Our target is the Rap1a immunity protein domain-containing protein from Acetobacteraceae.

Target sequence: MKIARLLALGCVLAAGLPATHASAQRVSRMTGEQLGTLCTKPAGTGICDSYISGVADAGALDHLFVRNAEKDAKDVAAFCITPETPTADMRTKVVGWMKAHREGLSRPAGEVVFTALHESYPCGGGK

Starting nanobody, numbered sequentially like the target: QVQLQESGGGLVQPGGSLRLSCAASGFTFSDNWMYWVRQAPEKGLEWVSVIDLDSSTKYYADSVKGRFTVSRDNAKNTLYLQMNSLKPEDAAQYYCAKDDDDGGIFGYDVRGQGTQVTVSS

Predicted complex (target, then binder):
């Protein structure tokens, strides 16, 4: 095998090729700034709450699936939100986090919300 | 016309305390998240604190966490910053600000003249 051909083929196919390029990118991704703007307006509250709740649900379900389906009892949830937590409380925490971390709001909204929930609802930490 | 008037700055020794006030008019104070920001000489604006409409949520910059407390009195349209255990690094012009009405999550418009906090032995 010639090194030049191996490099051309091997790197492209095996070296994760920019197969890191194979990472799917969501179409129509909203930024944290765009979501935050919706969250601060009465007309945007429904969209804001739905988005935040979706991220919260996905995080809880991901943890449940990892723990139960993969038998990983040591998995730790990314955030711990009780069933009694009002949606408005989550919105207030997320909006407050955004206002406190303005420089990070160019990131995708899902990343921003996830991080805000992680910091606002710690697991096993002293409240 | 939105007006924010800061007061309560002054000269204090390291370890000392000051309480800043911000009198607000020209907008519905209780409908706005309010901010404290500061600017030291030859530096940009630094965010210090933010407070929710009913004080249920407060955030602080890491550099002031545990030493500063933000509060508000919606009946008096007044924002406060209690600054304890002041350090030389806290010396700056302090401003209160509100959200822009143009629909951003961002932005703290500096509205008042500010009040000077000087920390020196």
């Amino acid at each position: 095998m010639k090194i030049a051909r191996l490099l051309a083929l091997g790197c492209v196919l095996a070296a994760g090729l920019p197969a890191t390029h194979a990472s799917a990118q969501r179409v129509s991704r909203m930024t944290g700034e765009q979501l935050g703007t919706l969250c601060t307006k009465p007309a945007g509250t429904g969209i804001c709450d739905s988005y935040i709740s979706g991220v919260a649900d996905a995080g809880a379900l991901d943890h449940l699936f990892v723990r139960n389906a993969e038998k990983d009892a040591k998995d730790v949830a990314a955030f711990c939100i009780t069933p009694e937590t009002p949606t408005a409380d989550m919105r207030t925490k997320v909006v407050g986090w955004m206002k406190a971390h303005r420089e990070g709001l160019s990131r995708p909204a899902g990343e921003v919300v996830f991080t805000a929930l992680h910091e606002s609802y710690p697991c096993g930490g002293g409240k | 016309q939105v007006q924010l008037q800061e007061s309560g700055g002054g000269l204090v020794q390291p370890g000392g305390s000051l309480r800043l006030s911000c009198a607000a008019s020209g907008f519905t104070f209780s409908d706005n998240w309010m901010y404290w920001v500061r600017q030291a000489p030859e530096k940009g604006l630094e965010w210090v604190s933010v407070i929710d409409l009913d004080s249920s949520t407060k955030y602080y910059a890491d550099s002031v966490k545990g030493r500063f407390t933000v509060s508000r009195d919606n009946a008096k349209n007044t924002l406060y910053l209690q600054m304890n255990s002041l350090k030389p690094e806290d010396a700056a012009q302090y401003y209160c600000a509100k959200d822009d009405d143009d629909g951003g999550i961002f932005g703290y418009d500096v509205r008042g003249q500010g009040t000077q906090v000087t920390v020196s032995s």

Every structure and binding effect we discuss is a computational prediction, not a measurement.

## Trial 1: Positions 52 and 107

In this binder, changing aspartate 52 to asparagine and glycine 107 to aspartate leaves predicted binding about the same. Position 52, in CDR2, grazes the target's Thr92 either way, and position 107, in CDR3, finds no lasting partner. The starting design remains the parent.

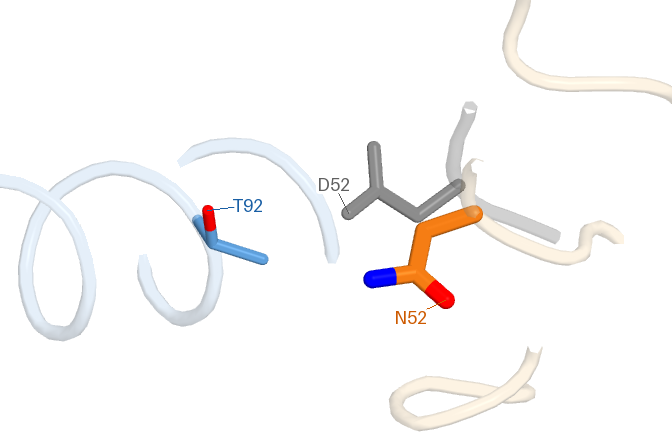
Aspartate 52 to asparagine near target Thr92, with the old side chain gray, the new one orange and the target blue. These views use one predicted model apiece and draw its polar contacts as dashes; only those that persist from model to model count as bonds in the text.

## Trial 2: Position 106

Phenylalanine 106 to isoleucine improves predicted binding. The CDR3 ring lies against target Glu33 and Leu105, whereas isoleucine meets Arg102. Elsewhere, binder Thr57 gains a hydrogen bond to target Lys93 while binder Tyr59 loses its hydrogen bonds, so the benefit may reflect a wider resettling. Ile106 joins the parent.

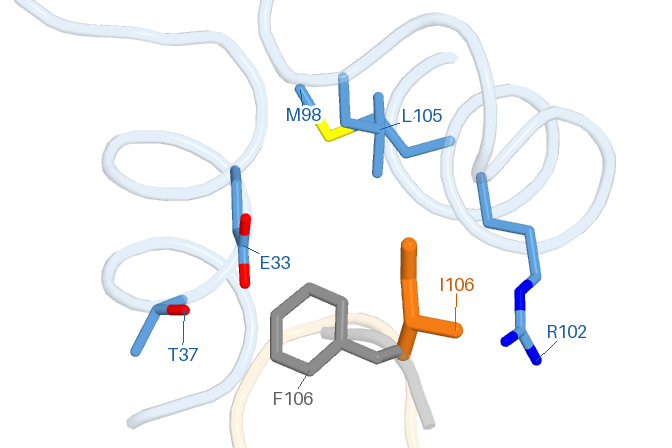
Phenylalanine 106 to isoleucine, with target Glu33, Arg102 and Leu105.

## Trial 3: Position 105

What isoleucine 105 to threonine does to modelled binding is weaken it. This CDR3 isoleucine nestles among the target's Glu33, Gly36, Met98, Lys99 and Leu105; threonine only brushes Glu33 and Thr37. A smaller, more polar side chain probably fills this partly hydrophobic space poorly. We keep Ile105.

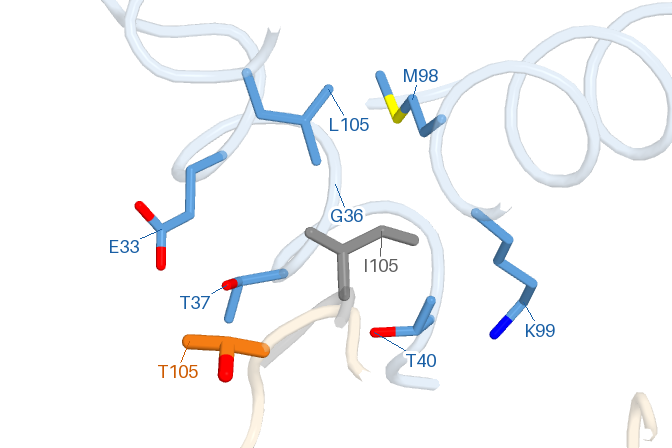
Isoleucine 105 to threonine, with target Glu33, Thr37, Met98 and Leu105.

## Trial 4: Position 52

We evaluate aspartate 52 to asparagine alone, and the prediction is favorable. The substitution removes a negative charge while preserving size. Yet contact with target Thr92 lightens, and binder Thr57 loses its bond to target Lys93, so contacts don't explain the gain. Trial 1 differed in both parent and accompanying substitution, and either could matter. Asn52 is carried forward.

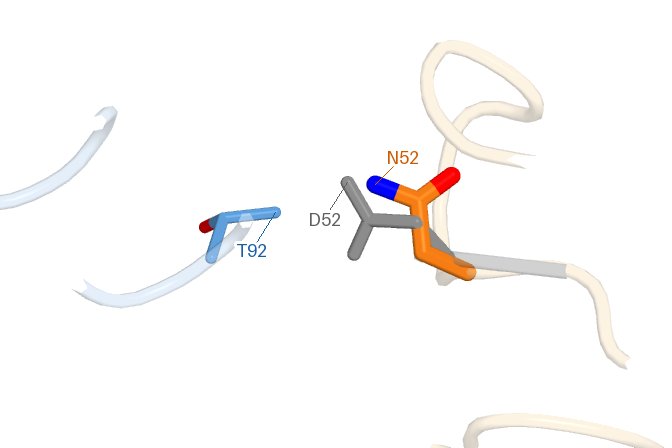
Aspartate 52 to asparagine beside target Thr92.

## Trial 5: Positions 50 and 104

With valine 50 to phenylalanine and glycine 104 to glutamine in place, the target is predicted to be engaged far worse than by the parent. Val50 in CDR2 and Gly104 in CDR3 skim target Ala100 and Thr37, respectively. Larger residues may crowd the interface, but the variant cannot be placed reliably, and we can't single out either substitution. Both are dropped.

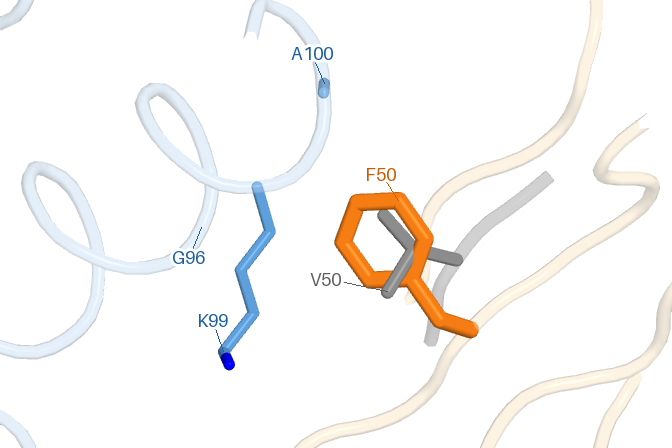
Valine 50 to phenylalanine, with target Gly96, Lys99 and Ala100.

## Trial 6: Position 59

After tyrosine 59 to phenylalanine, the binder is expected to roughly match the parent's affinity. Either ring at this CDR2 position rests on target Gly96, Trp97 and Ala100, suggesting that the hydroxyl adds little. The parent keeps Tyr59.

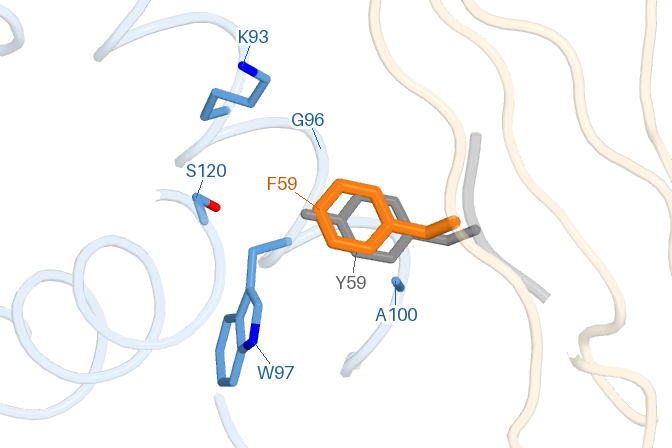
Tyrosine 59 to phenylalanine, with target Gly96, Trp97 and Ala100.

## Trial 7: Positions 106 and 108

In this binder, isoleucine 106 to phenylalanine together with tyrosine 108 to phenylalanine reduces predicted binding. Phe106 adds contact with target Leu105. Phe108 still leans on target Arg102 but lacks tyrosine's hydrogen bond to it, although other bonds to that arginine form. The backbone of binder Ile105 also loses its bond to target Thr37. The losses may outweigh the gains, and neither substitution stays.

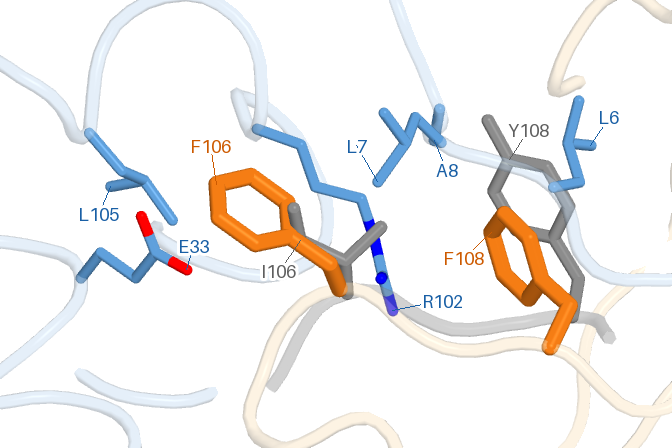
Isoleucine 106 and tyrosine 108 each to phenylalanine near target Glu33, Arg102 and Leu105, with the old binder overlaid on the new pose.

## Trial 8: Position 52

Asparagine 52 to glutamine greatly weakens computed binding. The same amide, on a chain one carbon longer, now presses against target Thr92. Extra length may be unwelcome here, though the contacts don't account for so large a drop. Asn52 stays.

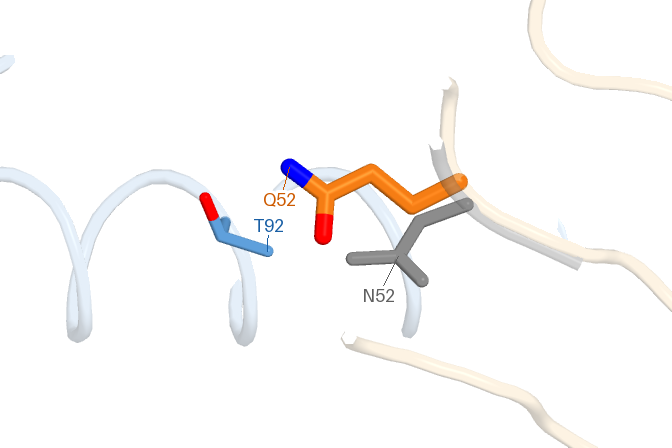
Asparagine 52 to glutamine beside target Thr92.

## Trial 9: Positions 33 and 105

What tryptophan 33 to leucine and isoleucine 105 to serine do to predicted binding is weaken it. The broad CDR1 ring covers target Thr92, Val95, Gly96 and Lys99; leucine hardly reaches the first two. Serine retains only target Glu33, and the binder shifts position. Lost nonpolar surface at either site could be responsible, and the parent stands.

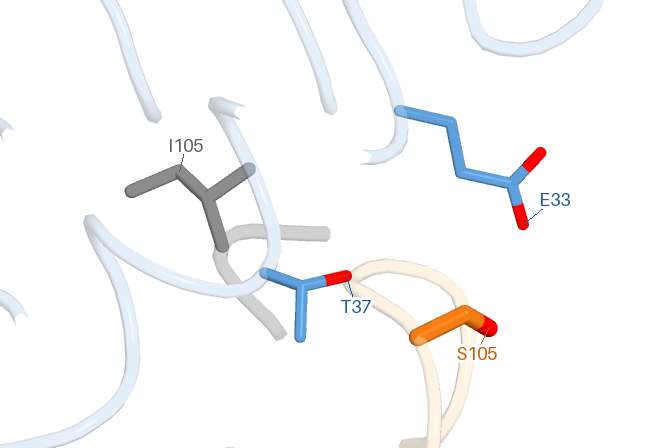
Isoleucine 105 to serine near target Glu33 and Thr37, with the old binder overlaid on the new pose.

## Trial 10: Positions 102 and 106

We evaluate the binder's aspartate 102 to tryptophan with isoleucine 106 to phenylalanine, and the computed call is unfavorable. Aspartate has no stable partner, and tryptophan, for all its bulk, merely grazes target Thr40. Phe106 keeps target Glu33 but loses Arg102, while binder Ile105 gives up its bond to target Thr37 and contact with Lys99. The pair probably unsettles CDR3, and we keep neither.

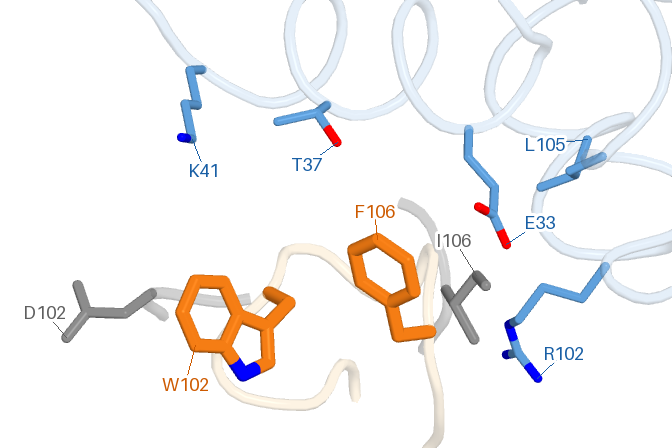
Aspartate 102 to tryptophan and isoleucine 106 to phenylalanine, with target Glu33, Thr37, Lys41 and Arg102.

## Trial 11: Positions 57 and 101

With threonine 57 to valine and aspartate 101 to proline in place, the target is predicted to be engaged better than by the parent. Valine swaps a hydroxyl for a methyl and settles against target Lys93, which threonine only skims. Binder Tyr59 also reaches target His101. Proline loses aspartate's faint contact with target Lys41 but might stiffen CDR3. We can't divide the credit, and both join the parent.

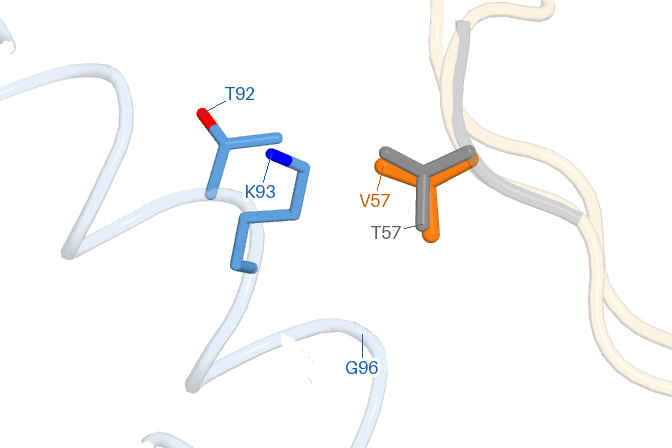
Threonine 57 to valine, with target Thr92, Lys93 and Gly96.

## Trial 12: Position 59

After tyrosine 59 to arginine, the binder shows a large loss in predicted affinity relative to the parent. Arginine gains a salt bridge to target Glu103 and hydrogen bonds to His101 and the Ala100 backbone, but leaves Gly96 and Trp97. Binder Trp33 also loses target Thr92 and Val95, and binder Tyr35 its bond to target Lys99. The new polar contacts apparently cannot compensate. Tyr59 stays.

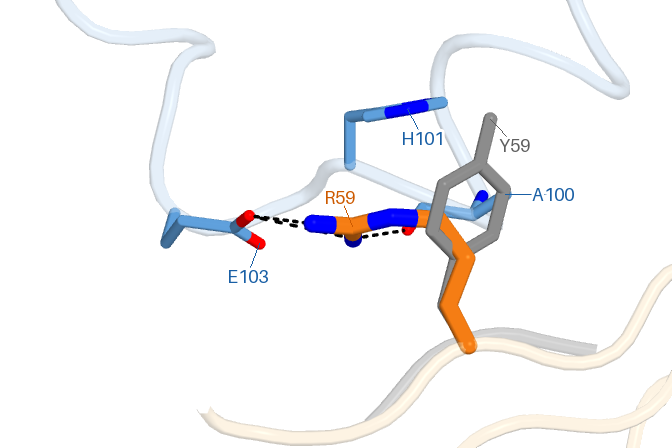
Tyrosine 59 to arginine near target Ala100, His101 and Glu103, with the old binder overlaid on the new pose.

## Trial 13: Position 108

In this binder, tyrosine 108 to tryptophan does not appreciably alter modelled binding. The hydrogen bond to target Arg102 disappears, but the larger ring still lies against that residue, perhaps making up the difference. We retain Tyr108.

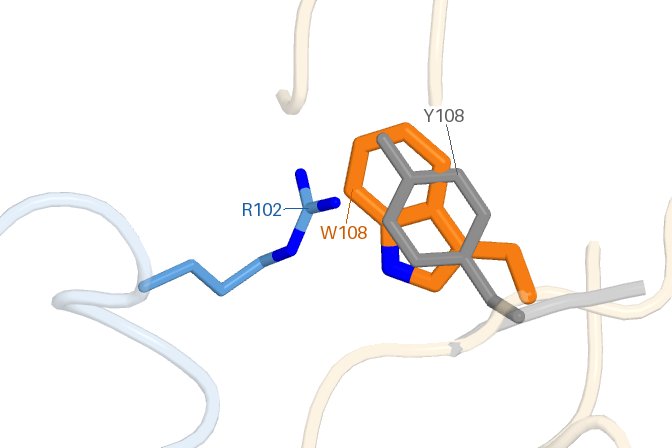
Tyrosine 108 to tryptophan beside target Arg102.

## Trial 14: Position 108

Tyrosine 108 to arginine weakens predicted binding. The new side chain trades tyrosine's hydrogen bond with target Arg102 for one with the Lys99 backbone. It also brings positive charge right beside Arg102, so repulsion is a plausible cause. The parent is unchanged.

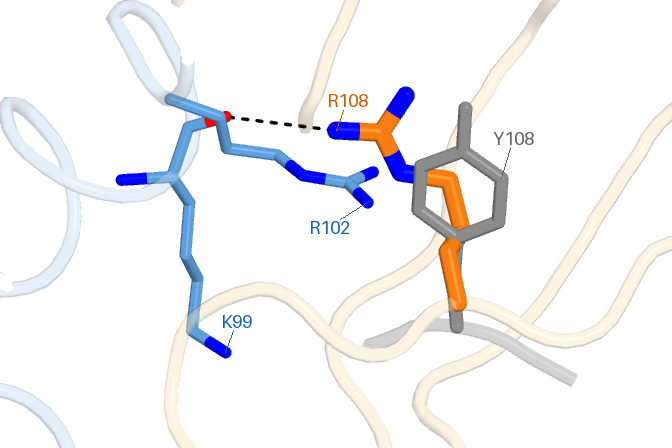
Tyrosine 108 to arginine, with target Lys99 and Arg102.

## Trial 15: Positions 59 and 106

What tyrosine 59 to phenylalanine and isoleucine 106 to tyrosine do to computed binding is weaken it. Phe59 loses target His101, while Tyr106 gains target Leu105 and a hydrogen bond to Glu33, so the contacts offer no clear explanation. Earlier trials cast suspicion on a ring at 106, but they had different parents. Neither substitution is kept.

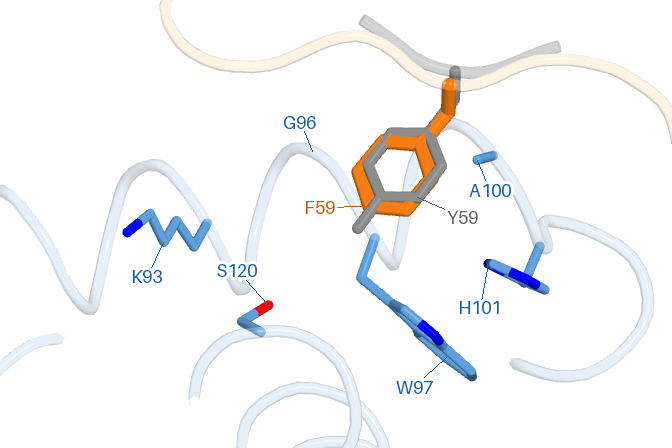
Tyrosine 59 to phenylalanine, with target Gly96, Trp97, Ala100 and His101.

## Trial 16: Position 105

We evaluate isoleucine 105 to threonine on the current parent, and the prediction is strongly unfavorable. Threonine touches and hydrogen-bonds to target Thr37 but surrenders isoleucine's packing against Glu33, Gly36, Thr40, Met98, Lys99 and Leu105. Local polar bonds seem a poor exchange for filling that space. Ile105 stays.

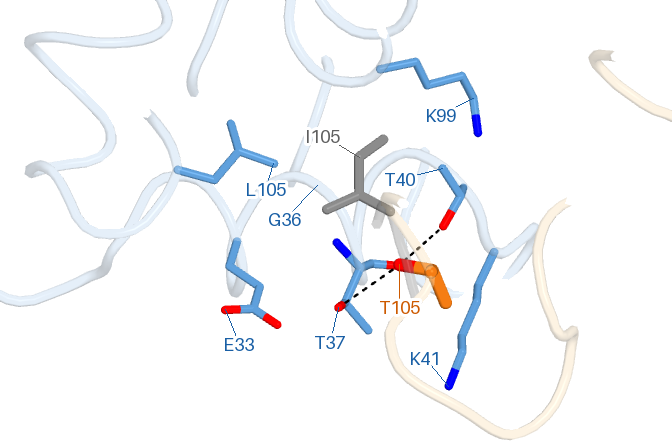
Isoleucine 105 to threonine, with target Glu33, Thr37, Thr40 and Lys99.

## What this target wants

The best design carries phenylalanine 106 to isoleucine, aspartate 52 to asparagine, threonine 57 to valine and aspartate 101 to proline. It is predicted to bind far better than the start, through a confidently modelled interface.

Final sequence: QVQLQESGGGLVQPGGSLRLSCAASGFTFSDNWMYWVRQAPEKGLEWVSVINLDSSVKYYADSVKGRFTVSRDNAKNTLYLQMNSLKPEDAAQYYCAKDDPDGGIIGYDVRGQGTQVTVSS

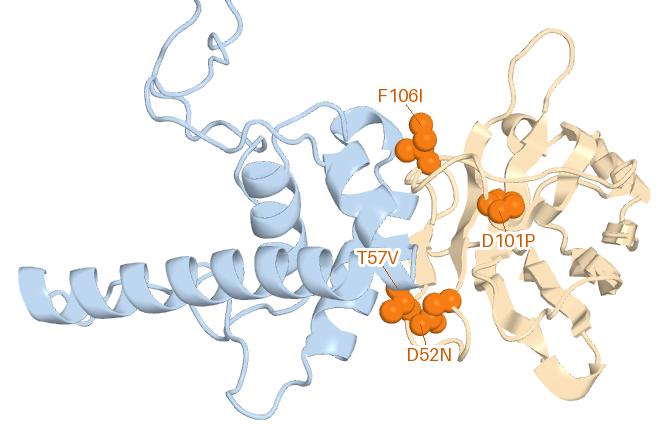
The final complex, with the target pale blue, the binder pale orange and side chains that differ from the start as orange spheres.

On this largely helical site, the predictions favor close packing. They favor a hydrophobic isoleucine at binder position 105, between target Gly36 and Met98, and isoleucine over a ring at 106. They favor aromatics at binder 59, against target Gly96, Trp97 and Ala100, and at binder 108, against target Arg102. Asparagine is preferred at 52, and Val57 and Pro101 are supported as a pair.

The binder's Trp33, Tyr35, Val50 and Asp99 surround target Lys99 with packing, a hydrogen bond and a salt bridge, while framework Trp47 meets target Ala100. These look worth preserving, though none is tested alone.

The predictions argue against small polar residues at 105, arginine at 59 or 108, glutamine at 52, and added bulk at 50 and 104 together. Above all, they discourage trading well-packed surface for new hydrogen bonds.